# Nanobody mutations at the interface with toxin RelG

Target, toxin RelG from the Bacteroidota/Chlorobiota group: MNWKIEYNKEAVRNLEKISLSDRNRIFKRISLLKEDPDLGKQLIGPLKGLRSLRIGNYRVIYKKETHIITVIIIAIGHRKNIYKK

Starting nanobody (VHH): QVQLQESGGGLVQAGGSLRLSCTTSGFTFSTWGLSWFRQAPGEEREFVGAIYGIVDDTDYADSVKGRFTISRDNAKNTFYLQMNSLKTEDTAVYYCAKSNKYRIGVTASDMDYWGQGTQVTVSS

The predicted pose of the binder on its target:
């Protein structure tokens, strides 16, 4: 089953600030979510319902929208900064 | 005002090659990618492939992998679809299209802007 991947505006802006080399690494990892949307860890507490995918020191925060078979990429950033919002 | 215009369609023998162009304006070329779709008579528009502008990667439908290549020329604001080893099943109107959202794994219903299309006819 192939899931659609949609980036919200903040996630696109996050990528624009990341080097092209790191963008490509992150993009390839995100693309695996098309076939395995459960690849990232489920988050708990205030972030319940979201998942976190690791790429080195980067984290991708995303949500599965099962009713439309779509992964929504919410935020992309360095692990030190990604949870401050 | 996003504008998309295809060109380069025509009649070609099976086994031959053809290159389509999509000239674009009205959006940030380096950030936004483009998708190619095609529509055979009596069928829905089907995904052919995409190039993702924020990264240097592409995606293709299984039916065209290894035969079709998407590229771009930033100086000309133009995307290309190079079609090799053409089959009669590739006969269709070919469209370039763009969504207002950055998406992967798209279908025709995800697109917000379409070109007028260019006919490709592959004879046996």

The site spans a target strand, K4 to Y7, and a neighbouring helical surface. Target Y7, V12, L15 and F27 offer hydrophobic surface, while K4, E6, R23, K28 and K34 carry charges. In the starting design, the nanobody's CDR3 pairs with the strand through backbone hydrogen bonds, and CDR2 lies against the helical part.

Every structure and outcome here is computed, so the rankings reflect predictions and not measured affinities. Residues are numbered sequentially along each chain, without an antibody numbering scheme. All mutations are in the binder, and each mutant is compared with the template, the best design so far.

1. V55→M is a poorer predicted binder than the starting design. In CDR2, the valine rests against target R23 and F27, whereas the methionine mutant cannot be placed reliably on the target. A longer, more flexible side chain may not fit this space. The template keeps V55.

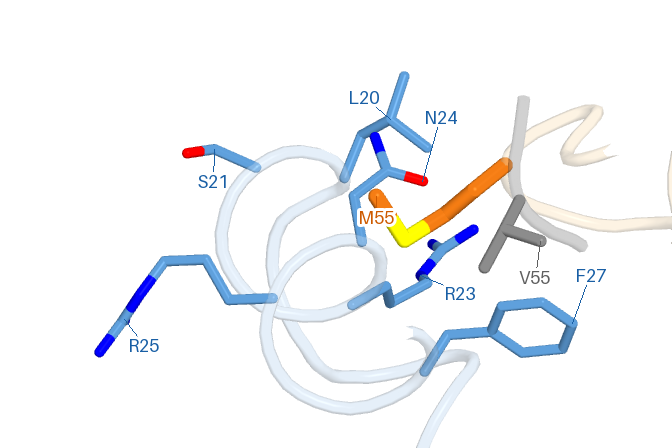
V55→M laid onto the earlier pose, with the old side chain gray, the new one orange and target residues, including R23, N24 and F27, blue. The close-ups each come from a single predicted structure, whose polar contacts are dashed; some don't hold up in repeat predictions, and the text doesn't count them.

2. Y102→G scores below the template. This CDR3 tyrosine makes a backbone hydrogen bond with target Y7 and packs against Y7 and V12. With glycine, no dependable binding mode emerges. Glycine could in principle keep the backbone bond, so lost packing and a looser loop are the likelier causes.

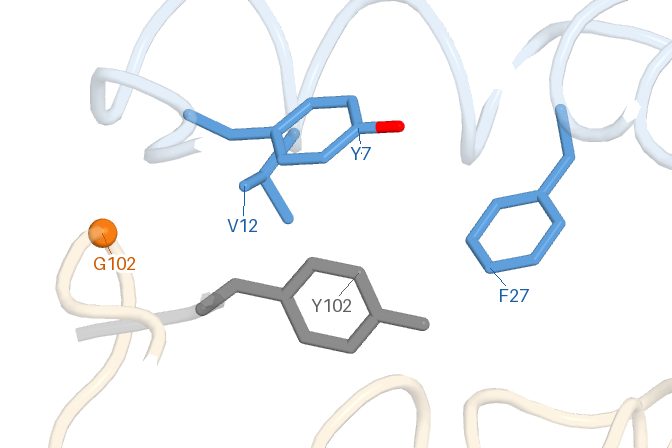
Y102→G laid onto the earlier pose, beside target Y7, V12 and F27.

3. With D110→Y, the design ranks lower. The CDR3 aspartate forms a salt bridge with target K4, which a bulky, neutral tyrosine cannot reproduce. That loss is a plausible cause, although the mutant's position is too uncertain to show what the ring does.

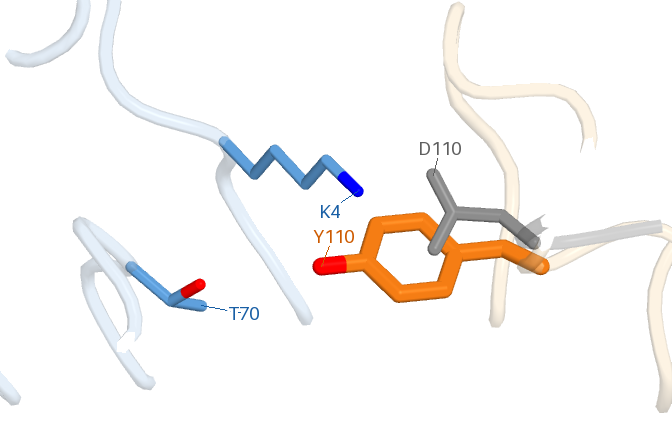
D110→Y overlaid on the earlier pose, near target K4 and T70.

4. I104→T is predicted to bind better and becomes the template. In CDR3, threonine keeps the backbone hydrogen bond with target I5 and the contact with F27, but gives up isoleucine's packing against Y7 and K34. Binder W32 now reaches target Y7, while binder I54 stops packing against target R23 and binder K101 loses its salt bridge to target E6. A smaller, more polar residue may let the loops settle differently, but this mixed exchange does not clearly explain the gain.

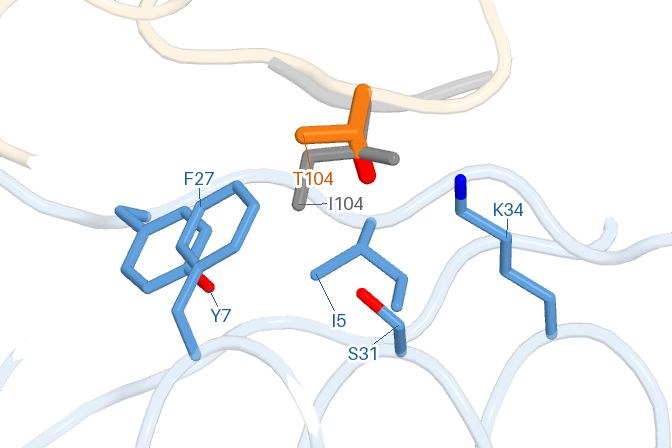
I104→T with target I5, Y7, F27 and K34.

5. V55→Y scores far below the new template. Valine's fit against target R23 and F27 gives way to a complex with no well-defined arrangement. Together with the methionine result, this suggests that the position has little room for a larger side chain.

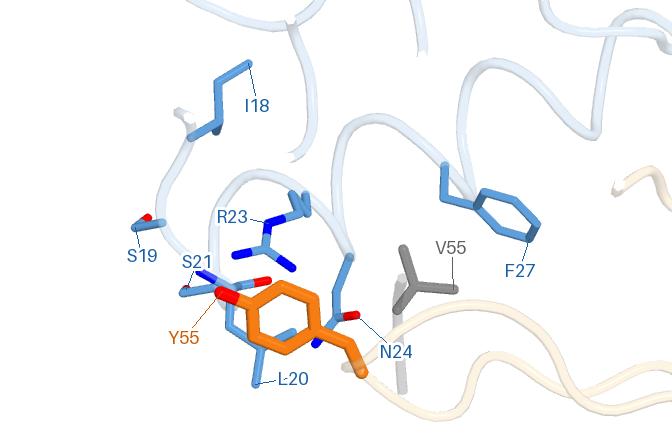
V55→Y laid onto the earlier pose, near target L20, R23, N24 and F27.

6. The T104→Y mutant is a much poorer predicted binder. Threonine holds the backbone of target I5 and touches F27, but the tyrosine mutant has no trustworthy placement. Threonine and isoleucine are both compact and β-branched, a shape suited to strand pairing, and a large ring probably crowds that pairing.

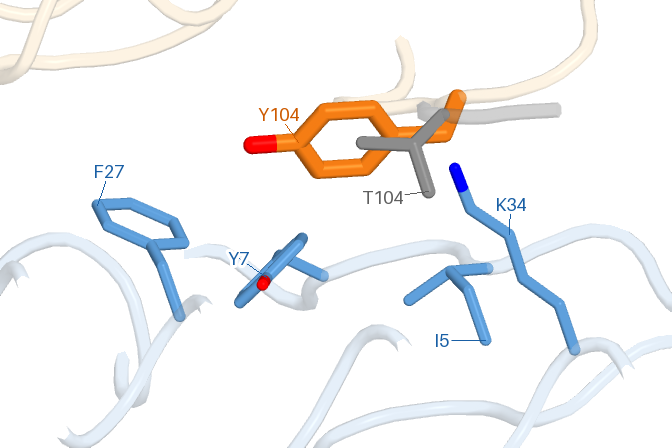
T104→Y beside target I5, Y7, F27 and K34.

7. Y102→R ranks lower than the template. Here the tyrosine lies against target K9 and V12 while bonding to the backbone of Y7. The arginine mutant's contacts cannot be assigned with confidence. A flexible, positive side chain is presumably a poor match for a surface made of valine and lysine.

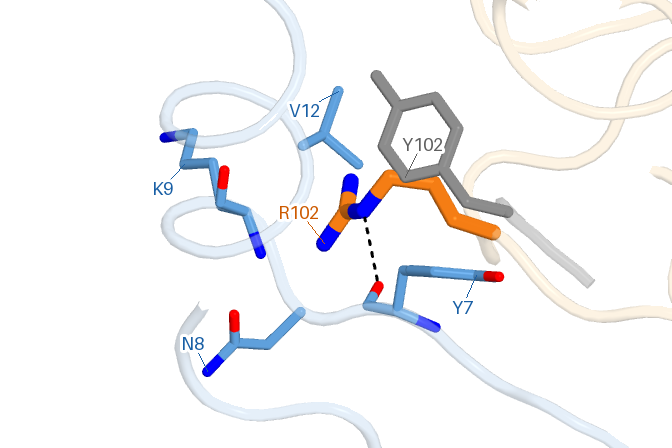
Y102→R with target Y7, N8, K9 and V12.

8. Y52→I is predicted to bind worse. Either side chain at this CDR2 position touches target F27, and the differences lie elsewhere. Binder I54 regains packing against target R23, and binder T104 adds a hydrogen bond to target I5. However, binder D56, D57 and D59 lose their polar links to target N24, K28 and K34, respectively. The tyrosine may help align that acidic stretch, and it stays.

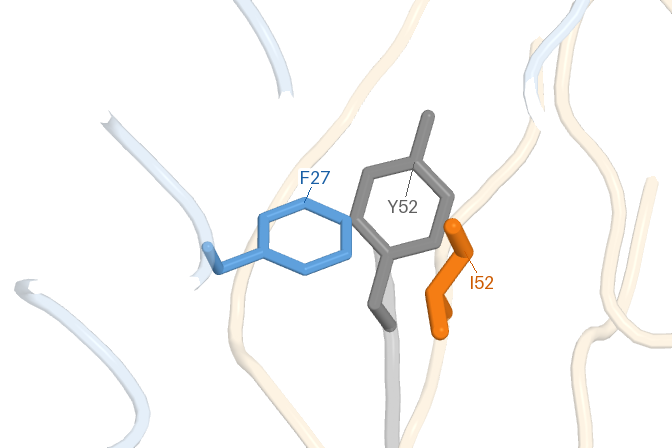
Y52→I next to target F27.

9. G53→L scores above the template and is carried forward with T104. Neither glycine nor leucine makes a lasting contact with the target. Nearby in CDR2, the backbone hydrogen bond to target N24 passes from binder D56 to V55, and binder D57 stops touching target F27. Leucine may restrict the loop's shape in a useful way, though the contacts alone do not account for the improvement.

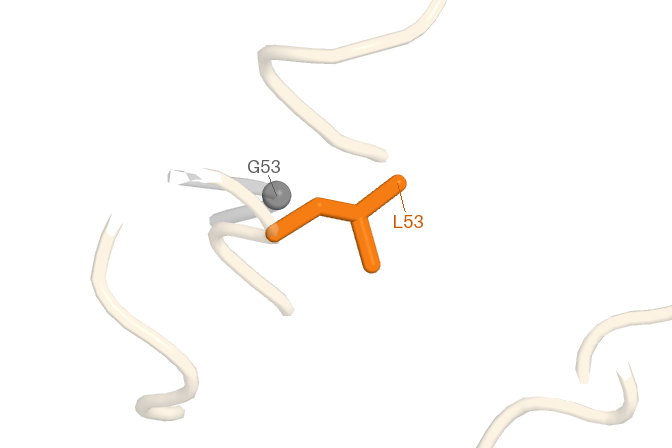
G53→L, with no target residue close enough to be drawn.

10. T104→I, a return to the starting residue, ranks lower. Isoleucine retains the backbone bond with target I5 and the packing against F27, and adds contact with Y7. Threonine is thus preferred with either glycine or leucine at binder position 53. The contacts leave the reason open, but show that touching more of the target need not improve a design.

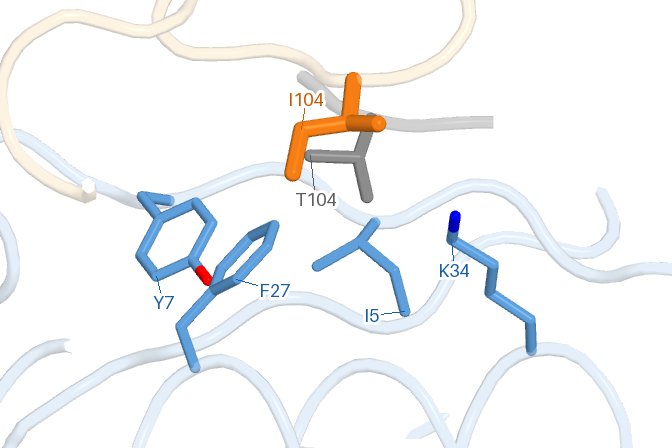
T104→I with target I5, Y7, F27 and K34.

11. Y52→E is predicted to bind much worse. The mutation removes the ring that meets target F27, and no reliable complex results. Placing a carboxylate beside phenylalanine is probably costly, which would fit the milder loss seen earlier with hydrophobic isoleucine.

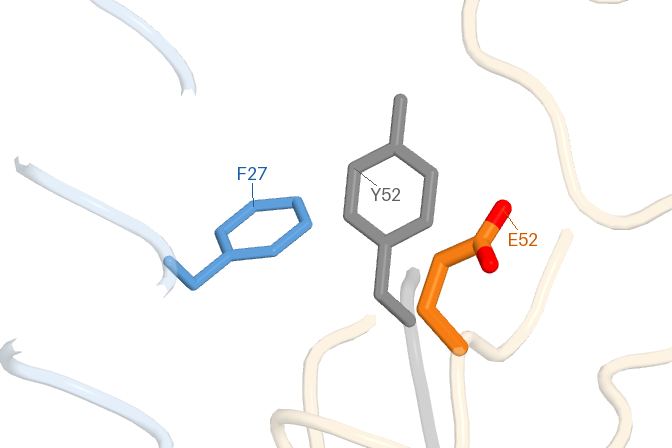
Y52→E beside target F27.

12. Y102→G, now on the template carrying L53 and T104, scores far below it. The tyrosine here packs against target Y7, K9 and V12 in addition to its backbone bond with Y7. Glycine again leaves the binding mode unresolved, supporting the idea that this part of CDR3 needs a substantial side chain to anchor it.

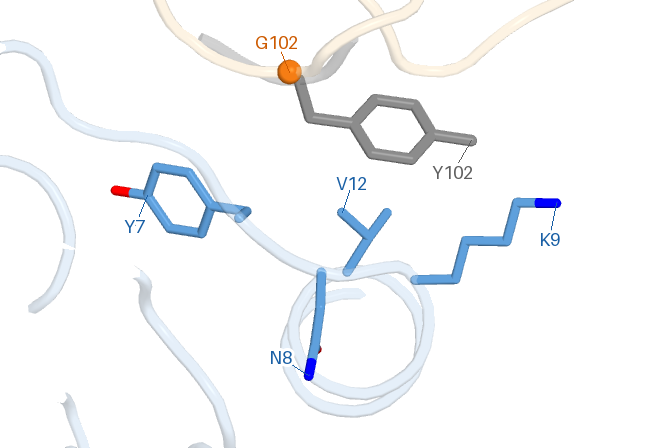
Y102→G overlaid on the earlier pose, with target Y7, N8, K9 and V12.

13. W32→R gives a far poorer predicted binder. The CDR1 tryptophan lies against target Y7 in the template, while the arginine mutant finds no convincing position. Exchanging a broad aromatic face for a charge likely disrupts hydrophobic packing, either with the target or among the binder's own loops.

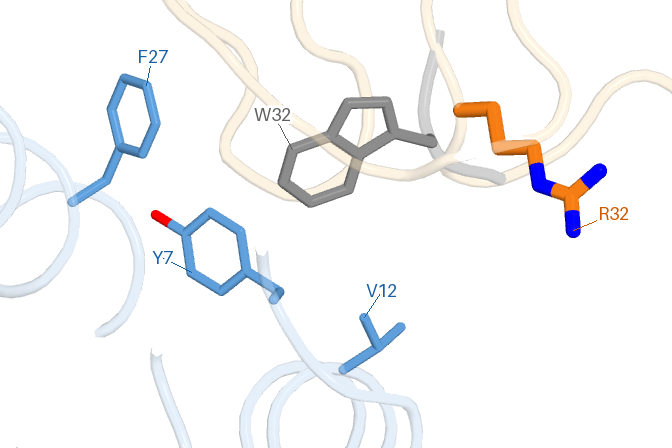
W32→R near target Y7, V12 and F27.

14. The T107→N mutant ranks much lower. This CDR3 threonine only grazes target K4, yet with asparagine the whole complex becomes uncertain. So slight a contact does not explain so large a drop. The threonine may instead support the conformation of the loop.

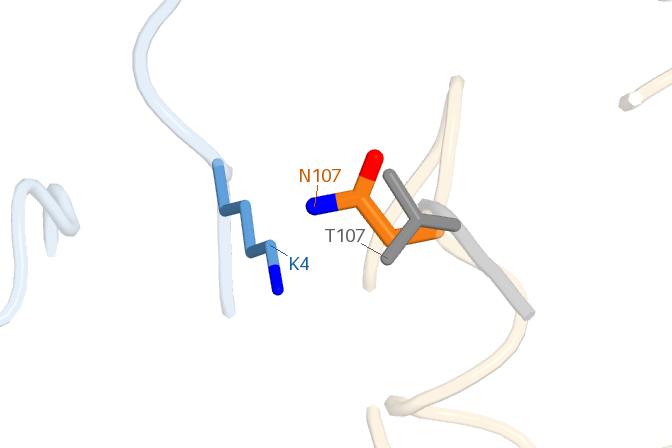
T107→N laid onto the earlier pose, beside target K4.

15. D110→T scores below the template. Threonine still rests against target K4 but cannot form the aspartate's salt bridge. New packing of binder W32 against target F27 and binder K101 against target E6 does not compensate. Since tyrosine also ranks below aspartate here, the negative charge appears to be what matters.

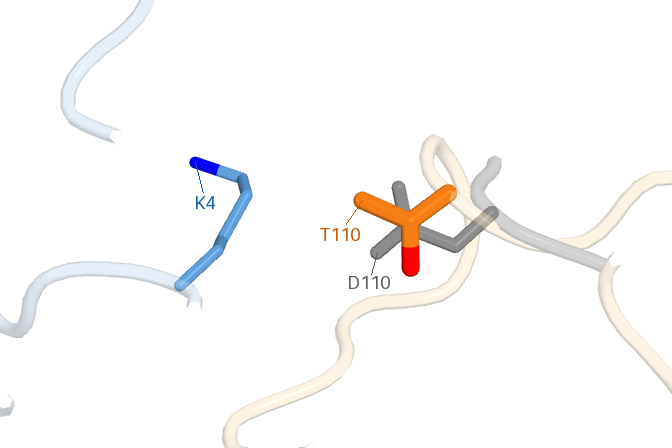
D110→T next to target K4.

16. V55→Y, repeated with L53 present, is predicted to bind much worse. Valine contacts target R23 and F27 and hydrogen-bonds through its backbone to N24. Tyrosine merely brushes N24, and the nanobody shifts. Binder L53, R103 and T104 gain contacts with target F27, K4 and I5, respectively, but binder Y52 leaves F27 and binder I54 loses its hold on target L15 and R23. The ring seems to push CDR2 out of its seat.

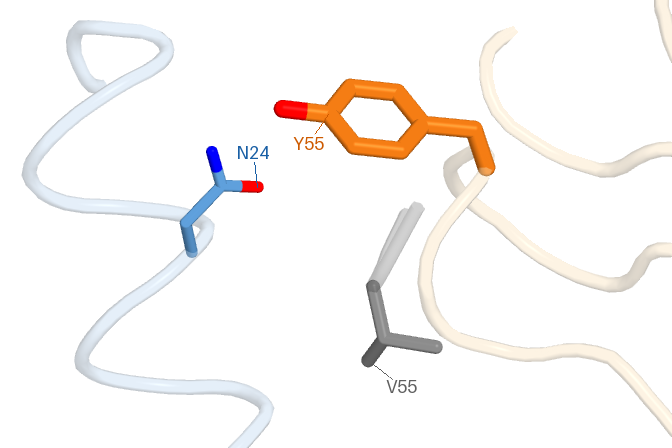
V55→Y near target N24, with the old binder laid onto the new pose.

17. Y102→F scores far above the template and replaces it. Phenylalanine keeps the backbone bond with target Y7 and the packing against Y7 and V12, while trading contact with K9 for F27. Elsewhere, binder D56 regains its backbone bond to target N24, binder D57 its contact with F27, and binder K101 its salt bridge with E6, although binder W32 leaves Y7. Without the hydroxyl, the ring can probably settle further into the hydrophobic patch and avoid burying a polar group.

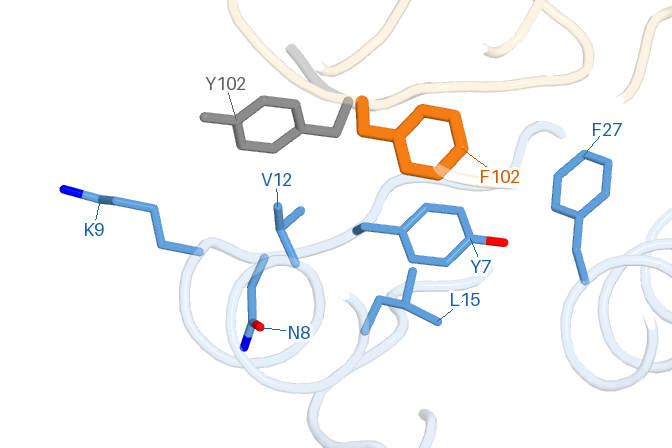
Y102→F among target Y7, K9, V12, L15 and F27.

18. D57→I is a poorer predicted binder than this template. The CDR2 aspartate touches target F27 and forms a salt bridge with K28. Isoleucine packs against N24, F27 and K28, but has no charge to pair with the lysine. Binder T31 gains contact with target E16, while binder W32, D56 and T107 lose their links to target V12, N24 and K4, respectively. Extra hydrophobic contact apparently cannot replace these interactions.

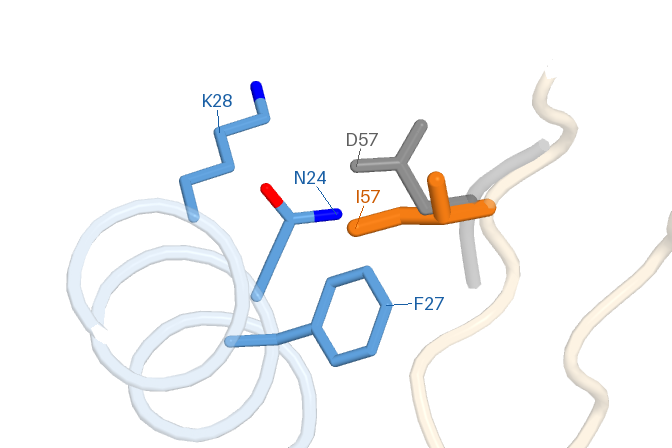
D57→I with target N24, F27 and K28.

19. With F102→I, the design ranks far lower. Isoleucine preserves the backbone bond with target Y7 and the packing against Y7 and V12, but does not reach F27. Binder W32 also loses contact with target V12, and binder D56 and T107 lose their hydrogen bonds to target N24 and K4. Hydrophobicity alone seems insufficient without the reach and flat shape of the ring, so the template keeps F102.

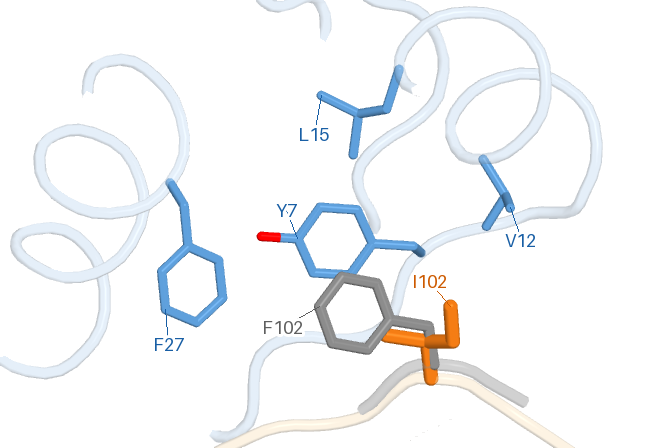
F102→I beside target Y7, V12, L15 and F27.

The best design overall is mutant 17, which carries G53→L/Y102→F/I104→T. It is predicted to bind far better than the starting nanobody, and its interface is modelled with confidence.

Final sequence: QVQLQESGGGLVQAGGSLRLSCTTSGFTFSTWGLSWFRQAPGEEREFVGAIYLIVDDTDYADSVKGRFTISRDNAKNTFYLQMNSLKTEDTAVYYCAKSNKFRTGVTASDMDYWGQGTQVTVSS

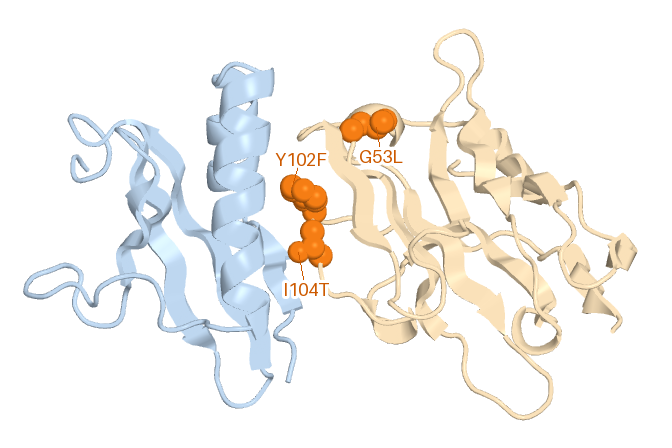
The whole final complex, with the target pale blue, the binder pale orange and the side chains changed by G53→L/Y102→F/I104→T as orange spheres.

Against RelG, the predictions favor a CDR3 that pairs with the target strand at I5 and Y7 through the backbone of binder positions 104 and 102. Position 102 does best with phenylalanine, a nonpolar ring spanning target Y7, V12 and F27. Position 104 does best with small, β-branched threonine. Around them, the favored binder has aromatic W32 and Y52 against the hydrophobic surface, and compact V55 against target R23 and F27.

The predictions also favor acidic binder residues opposite the target's lysines, D57 for K28 and D110 for K4. Salt bridges from binder D59 to target K34, and from binder K101 and R103 to target E6, are present but untested by mutation. Binder L53 and T107 are preferred over the alternatives tried, possibly for their effect on loop shape. The changes to avoid in the binder are added bulk at 55 or 104, charge at 32, 52 or 102, loss of the ring at 52 or 102, and neutral replacements at 57 or 110.